The target was Protein NATD1 from Pristionchus.

Target sequence: MSVAARVEHIRKSMQFVIKLGGSIPDAHLAYKPVAGNEKVLDFYHTFVPKEAGGKGLAKVLVEAGFKYAGDEGLKVRPTCSYIAKFVEKGATPEQIKVVEDSFKPKL

Starting antibody Fv, with each chain numbered sequentially: VH: EVQLQESGPGLVQPSQSLSITCTVSGFSDDVEEDHWVRQSPGKGLEWLGVIDWDGQTYYNAAFISRLSISKDNSKSQVFFKMNSLQTNDTAIYFCVRSNAFGRGMDYWGQGTLVTVSA VL: DVLMTQTPLSLPVSLGDQASISCRSSQTDLYDLLDNFIEWYLQKPGQSPKLLIYKVSDRHSGVPDRFSGSGSGTDFTLKISRVEAADLGVYYCFQRLLSPLTFGGGTKLEIK

In silico complex, binder last:
Amino acid sequence: MSVAARVEHIRKSMQFVIKLGGSIPDAHLAYKPVAGNEKVLDFYHTFVPKEAGGKGLAKVLVEAGFKYAGDEGLKVRPTCSYIAKFVEKGATPEQIKVVEDSFKPKL
Amino acid sequence: EVQLQESGPGLVQPSQSLSITCTVSGFSDDVEEDHWVRQSPGKGLEWLGVIDWDGQTYYNAAFISRLSISKDNSKSQVFFKMNSLQTNDTAIYFCVRSNAFGRGMDYWGQGTLVTVSA
Amino acid sequence: DVLMTQTPLSLPVSLGDQASISCRSSQTDLYDLLDNFIEWYLQKPGQSPKLLIYKVSDRHSGVPDRFSGSGSGTDFTLKISRVEAADLGVYYCFQRLLSPLTFGGGTKLEIK
């Protein structure tokens, strides 16, 4: 996927980043390991700059983050409100499997 | 199923304000994005702004100084207000709904013609 | 602003022909990102635009498979494999990446 190739995973800062160029701020997803359990990543923040036309880039970032966690055998704790809504309404069954069990949709 | 209907004034004098109400009926998924788009012969289709399900707004910068979008979820209504109209604001105004997860603008109102004439 | 340039402006066809409509974006330094943010709309006379294609190539529910979208970077194409009378109207491409979100100028598909 050409858009997935544009998502940079910056492990030092624990972020997935999309650079928009010029003076436009980067879009990003921030995560941190859950204290006491390095197998769970807390996806706690998404940012999309006002120069974007909505939250569409947040979905791209979230999908890249879920793919990474799934590939590494990790679970996602979706404390970011956008990501919590994505899990509830927008995630595929395969993406839901990556969600930490206590945070999976109740359906 | 989902239907959007614009209600606006039709005729507006220059320098006046325009208010349009979009009433939405049918299913709500709580992840809706509600856009405003206008169409005129000189400029074609123009996107004006959007309000997200969480109430955040994104505006076309050319209009941000005179445009306000708001909503009342309890009444299933989206509101458009634009100040300081001029004759080149004559257009058909649409409310338009998309899903927050990138599936396009799949529901359009019929549009309401707004004519700005002295 | 990201300009969306459509060609041709008018496309006369006979029924049953293949039609091809091009859309090019002005934003070259972000072109790979547009691969998730291009949509196509059809507007028939007196009607609102209707979604045909999103994410470059995904057909909206109910859109016949004779409509196909393709492209990447800055160049995008809508193809109609066998034009029917119901396909006549004005086609618009649309980008949802950067504010203001922008439509192309339109391509009128009409009978020869």

Structures and outcomes alike were computed, and nothing was measured in the laboratory.

In round 1, VH W53D/Y58E was predicted to severely compromise binding relative to the starting design. In CDR-H2, D53 replaced packing on target K85 with a salt bridge, while E58 kept target K50 but lost G53 and G54. Added charge apparently did not compensate for the missing aromatic surface. The start remained the incumbent, since only predicted gains were carried forward.

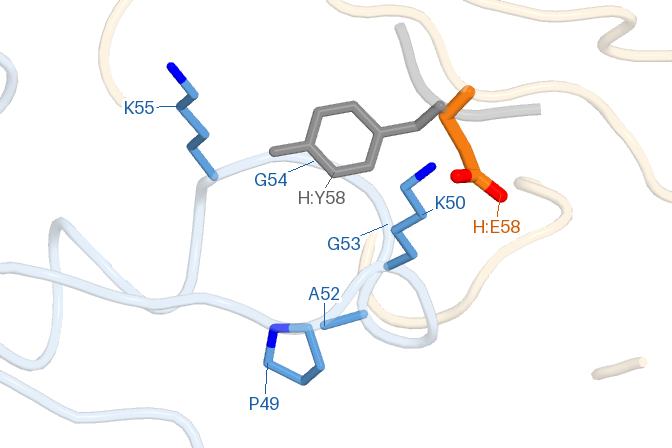
VH Y58E near target K50, G53 and G54, with the old side chain gray, the new one orange and target residues blue. Each close-up shows one of several predicted models, with close polar atoms joined by dashes; the text follows the consensus of the predictions, so the two can differ.

In round 2, the VL L98D variant was essentially unchanged in predicted binding. This CDR-L3 leucine had only grazed target E51, A52 and G53, and the aspartate made no persistent contact, suggesting that the side chain contributed little.

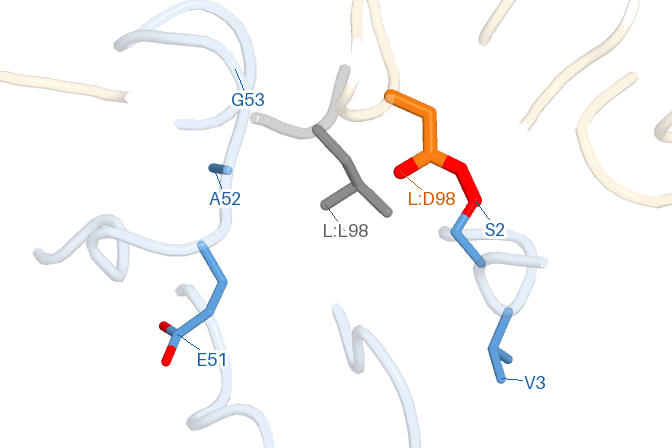
VL L98D near target E51, A52 and G53.

In round 3, introducing VH D54H with VL L98G gave a much weaker predicted complex. No reliable binding mode emerged. Removing the salt bridge from VH D54 to target K55 may have mattered, as may the flexibility of glycine in CDR-L3, but the two were not separated.

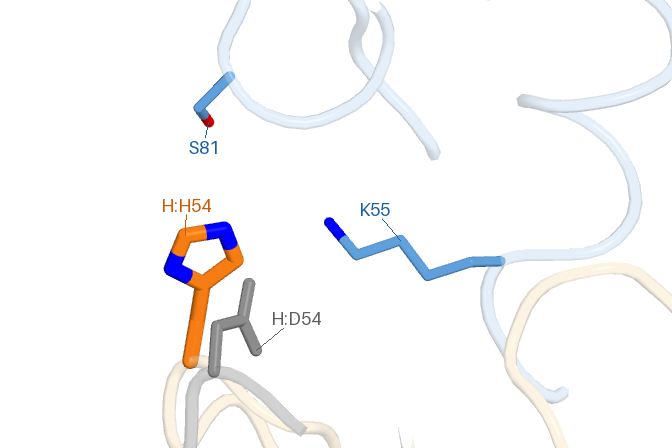
VH D54H near target K55 and S81.

In round 4, VL S99N was a predicted gain for binding and became the incumbent. The CDR-L3 serine had hydrogen-bonded to target E51 through the two main chains. Asparagine hydrogen-bonded to the backbone of target E51 and A52 and packed on A52 and G53, while VH W47 and Y58 gained packing on the same loop. A few contacts elsewhere lapsed, but the amide seemed well suited to a loop whose small residues leave its backbone accessible.

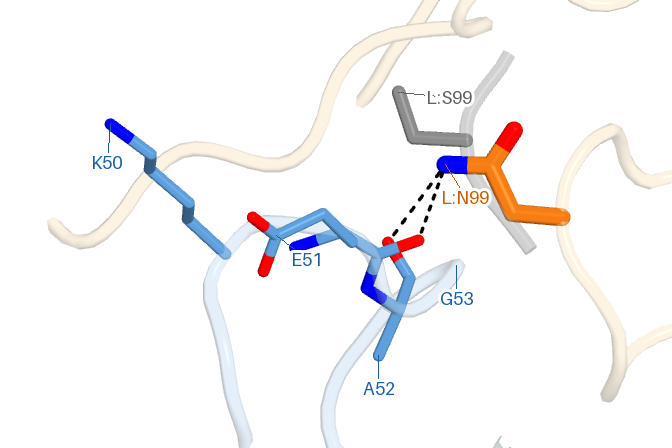
VL S99N near target E51, A52 and G53.

In round 5, the modelled interaction of VL D29M/N99W lost much strength against the incumbent, and its geometry was uncertain. D29, in CDR-L1, had made a main-chain hydrogen bond with target A5. Tryptophan may have been too bulky to replace N99 against the target loop, although the methionine could also have contributed.

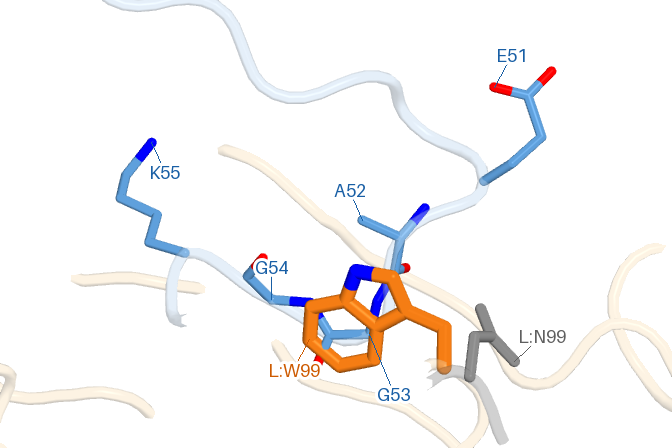
VL N99W, overlaid on the earlier design's pose, near target E51, A52 and G53.

In round 6, carrying VH G102D, the binder was about level with the incumbent in predicted binding. The CDR-H3 glycine had scarcely reached target K59, whereas aspartate packed on it and formed a salt bridge. The contacts did not explain why this brought no benefit.

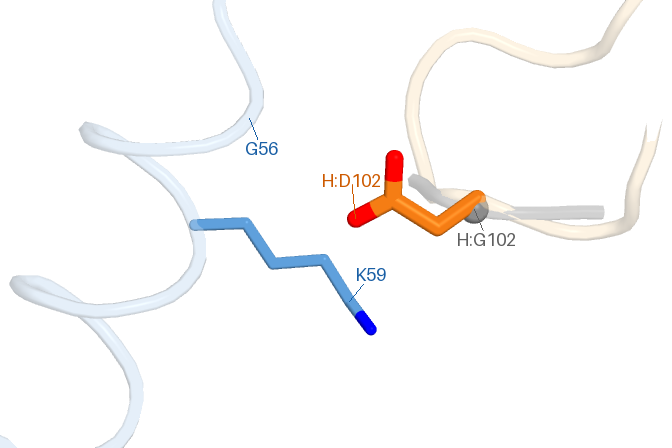
VH G102D near target G56 and K59.

In round 7, VH F101L was expected to compromise binding. The CDR-H3 phenylalanine had packed on target K59, Y82, K85, F86, K89 and G90, all in helices. Leucine made a backbone hydrogen bond to K59 but packed only on F86, K89 and G90. The broad ring probably covered this patch of aromatic residues and lysine stems better.

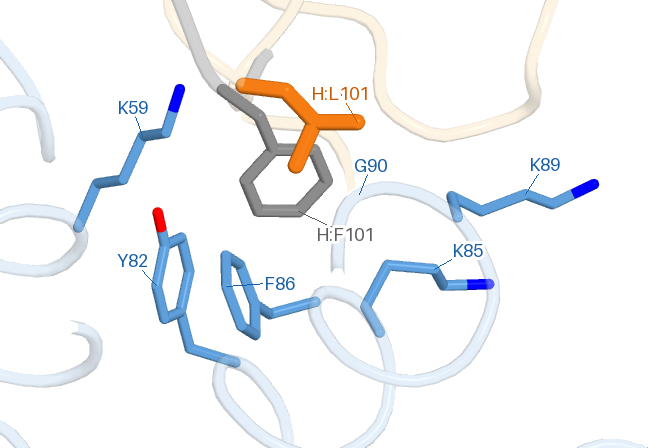
VH F101L near target K59, Y82, K85, F86 and K89.

In round 8, the VH Y58N/F101N variant was greatly impaired in predicted binding and could not be placed with confidence. Y58 had lain along target V48, K50 and A52 through K55, and F101 had covered the helical patch. Small polar amides probably could not replace so much packing, though their separate costs were unknown.

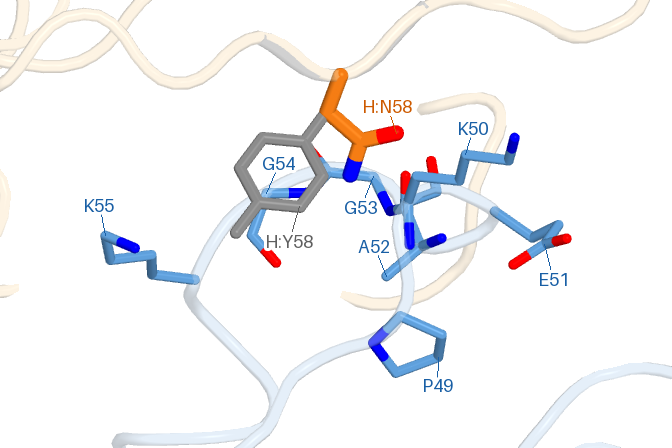
VH Y58N, overlaid on the earlier design's pose, near target K50, G53, G54 and K55.

In round 9, when VL D29W was introduced, the predicted complex was about as tight as before. The main-chain bond to target A5 gave way to a backbone bond to R6 and packing on L20 and G21. Meanwhile, VH W47 and Y58 lost some packing on the target loop, perhaps offsetting the new contacts.

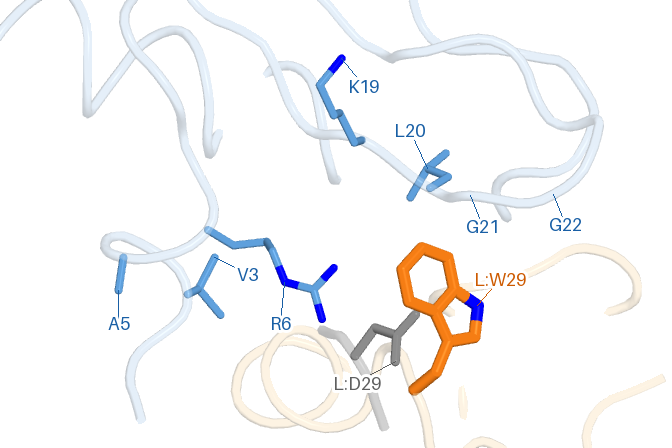
VL D29W near target A5, R6, L20 and G21.

In round 10, VH Y58L with VL L33R was computed to be roughly binding-neutral. VH L58 retained only target K50 and G53. In CDR-L1, R33 exchanged packing on target I18 for packing and a hydrogen bond to the backbone at K19. The binder shifted on the target, so tyrosine appeared replaceable at VH 58, at least in this combination.

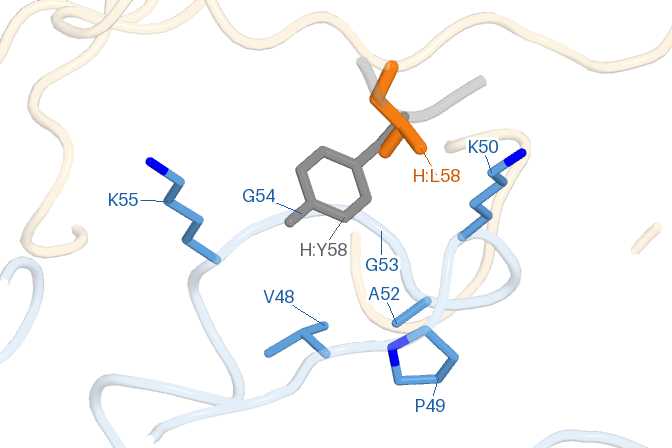
VH Y58L near target K50, G53 and K55.

In round 11, the modelled interaction of VH Q56D with VL L101P gained strength, making this variant the incumbent. In CDR-H2, a hydrogen bond to target K55 became a salt bridge with packing, while the CDR-L3 proline packed on target G53 as leucine had. VH T57 and Y58 gained hydrogen bonds to target K50 and V48, although some loop packing was lost. Charge pairing and a stiffer CDR-L3 were both plausible causes, and neither mutation was tested alone.

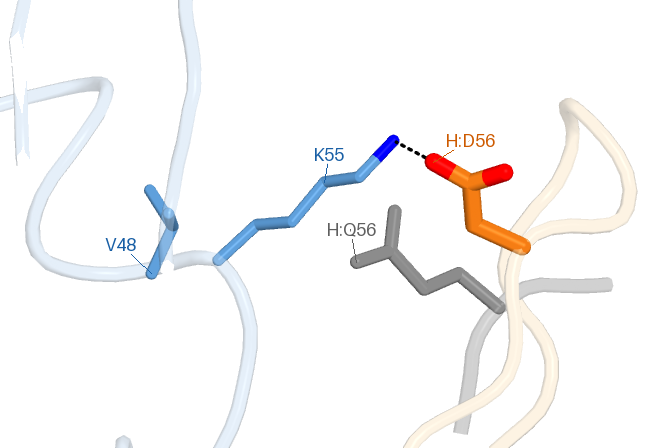
VH Q56D near target V48 and K55.

In round 12, carrying VL D32Y, the binder was essentially unchanged in predicted binding. The CDR-L1 aspartate had packed on target M1 and R6 and formed a salt bridge with R6. Tyrosine kept only the R6 packing, suggesting that the salt bridge was dispensable.

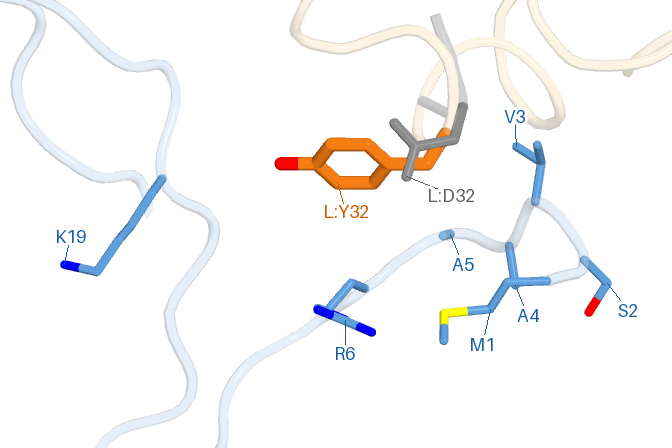
VL D32Y near target M1 and R6.

In round 13, VH F101V with VL N99Q was expected to compromise binding badly, and no dependable arrangement was found. Valine offered the helical patch less surface than phenylalanine. Glutamine lengthened a residue that, in the incumbent, hydrogen-bonded to the backbone of target K50 and E51. Either could have disturbed the fit.

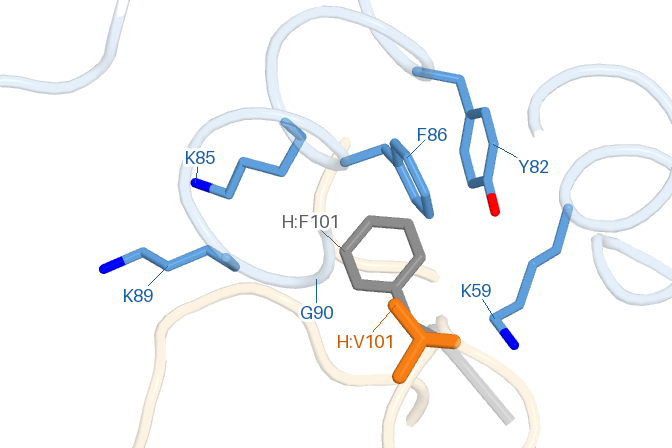
VH F101V near target K59, Y82, K85 and F86.

In round 14, the VH D54E/VL L98E variant was impaired in predicted binding. VH D54 no longer had a stable target contact in the incumbent, whereas E54 formed a salt bridge with target K55 and a hydrogen bond to S81. VL E98 gave up leucine's marginal contacts. Packing was lost from VH W53 on target S81, VL L33 on I18 and VL L97 on L57, which may have outweighed the polar gains.

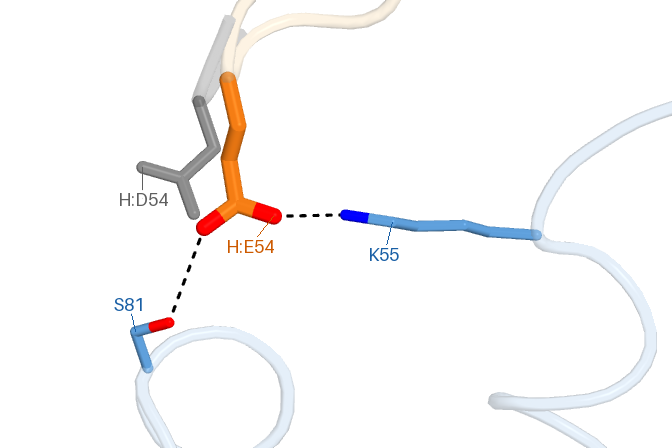
VH D54E near target K55 and S81.

In round 15, introducing VH F101I gave a weaker predicted complex. Isoleucine kept the backbone hydrogen bond to target K59 and packing on K59, Y82, F86 and G90, but no longer packed on K85 or K89. As with leucine, hydrophobicity without the ring's reach seemed insufficient.

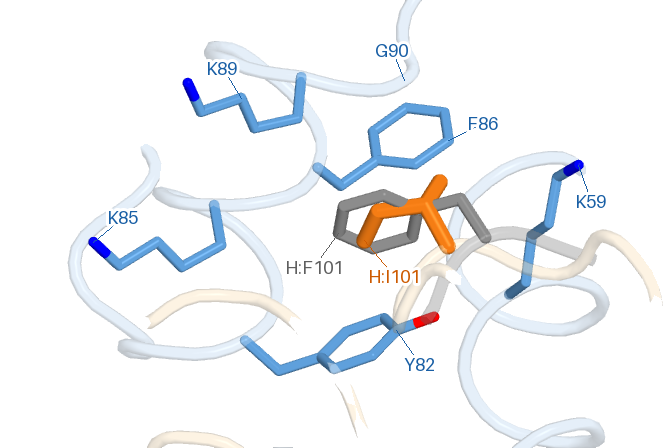
VH F101I near target Y82, K85, F86 and K89.

In round 16, VL D32S was approximately binding-neutral in the prediction. Serine still packed on target M1 and R6, and a hydrogen bond to R6 replaced the salt bridge. Together with the tyrosine result, this suggested that the position needed neither a charge nor a particular size.

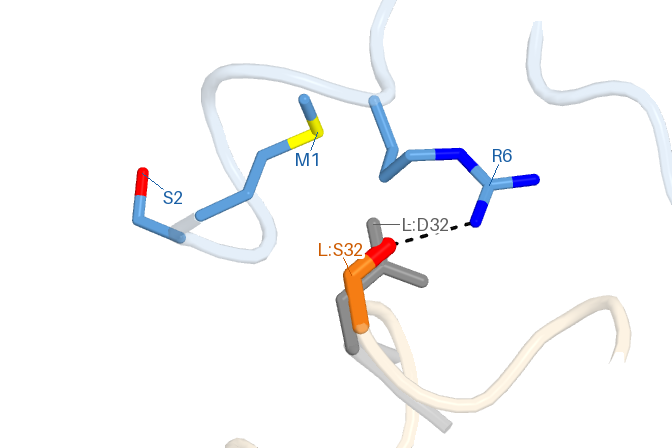
VL D32S near target M1 and R6.

In round 17, the modelled interaction of VH Y58N with VL L30H lost much strength against the incumbent and had no well-defined geometry. VH Y58 had hydrogen-bonded to the backbone of target V48 and packed on K50, G54 and K55, while L30 in CDR-L1 had packed on target L20. Both replacements reduced hydrophobicity, a possible cause, but Y58N was again not isolated.

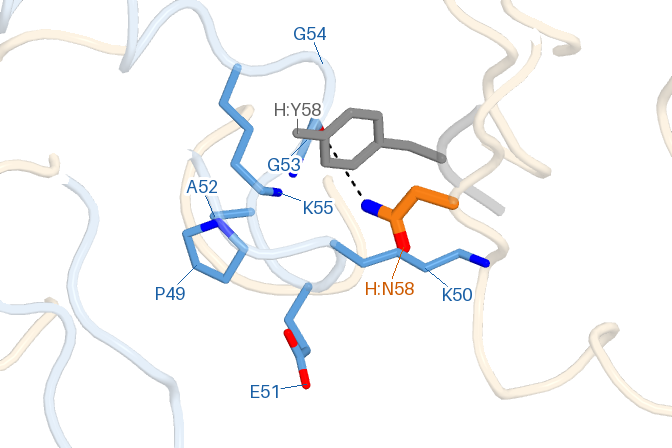
VH Y58N near target K50, G54 and K55.

In round 18, carrying VL N99H, the binder was impaired in predicted binding. Histidine preserved the main-chain bond and packing with target E51 but lost the hydrogen bond to the K50 backbone. The bond from VH T57 to K50 and the packing of VH D56 on target K55 also disappeared. The ring probably could not reproduce the hydrogen-bonding geometry of asparagine.

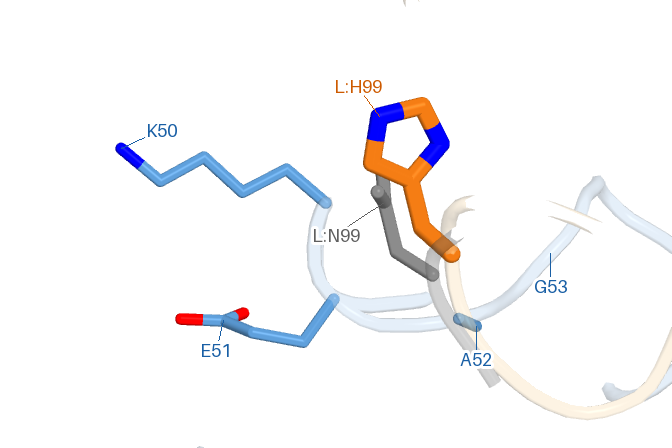
VL N99H near target K50 and E51.

The best design was the round 11 variant, which carried VH Q56D and VL S99N/L101P. It had a confidently modelled interface and was predicted to bind far better than the start.

Final sequence: VH: EVQLQESGPGLVQPSQSLSITCTVSGFSDDVEEDHWVRQSPGKGLEWLGVIDWDGDTYYNAAFISRLSISKDNSKSQVFFKMNSLQTNDTAIYFCVRSNAFGRGMDYWGQGTLVTVSA VL: DVLMTQTPLSLPVSLGDQASISCRSSQTDLYDLLDNFIEWYLQKPGQSPKLLIYKVSDRHSGVPDRFSGSGSGTDFTLKISRVEAADLGVYYCFQRLLNPPTFGGGTKLEIK

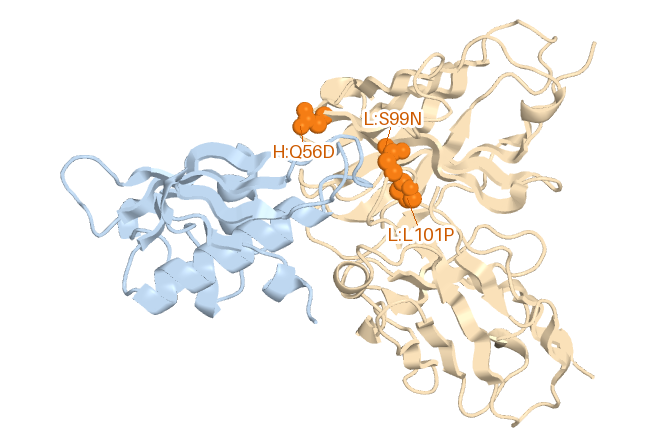
The final complex, with the target pale blue, the binder pale orange and side chains that differ from the start as orange spheres.

Overall, the predictions favored a binder that gripped both the target's helical patch around Y82 and F86 and its loop from V48 to K55. The patch was best served by phenylalanine at VH 101, with VH V31 and W53 packing nearby on target K85. The loop favored asparagine at VL 99, hydrogen-bonding to its backbone, and a hydrophobic or aromatic residue at VH 58. Aspartates at VH 52 and 56 paired with target K55, although the predicted gain from D56 was seen only together with VL P101. CDR-L1 covered target V3, R6, I18 and L20, and tolerated varied side chains at VL 29 and 32.

The predictions disfavored smaller aliphatic residues at VH 101 and histidine at VL 99. They also argued, through paired mutations only, against small polar or acidic replacements at VH 58 and tryptophan or glutamine at VL 99. Extra salt bridges to the target's lysines did not reliably help, and they accompanied predicted losses where established packing was given up.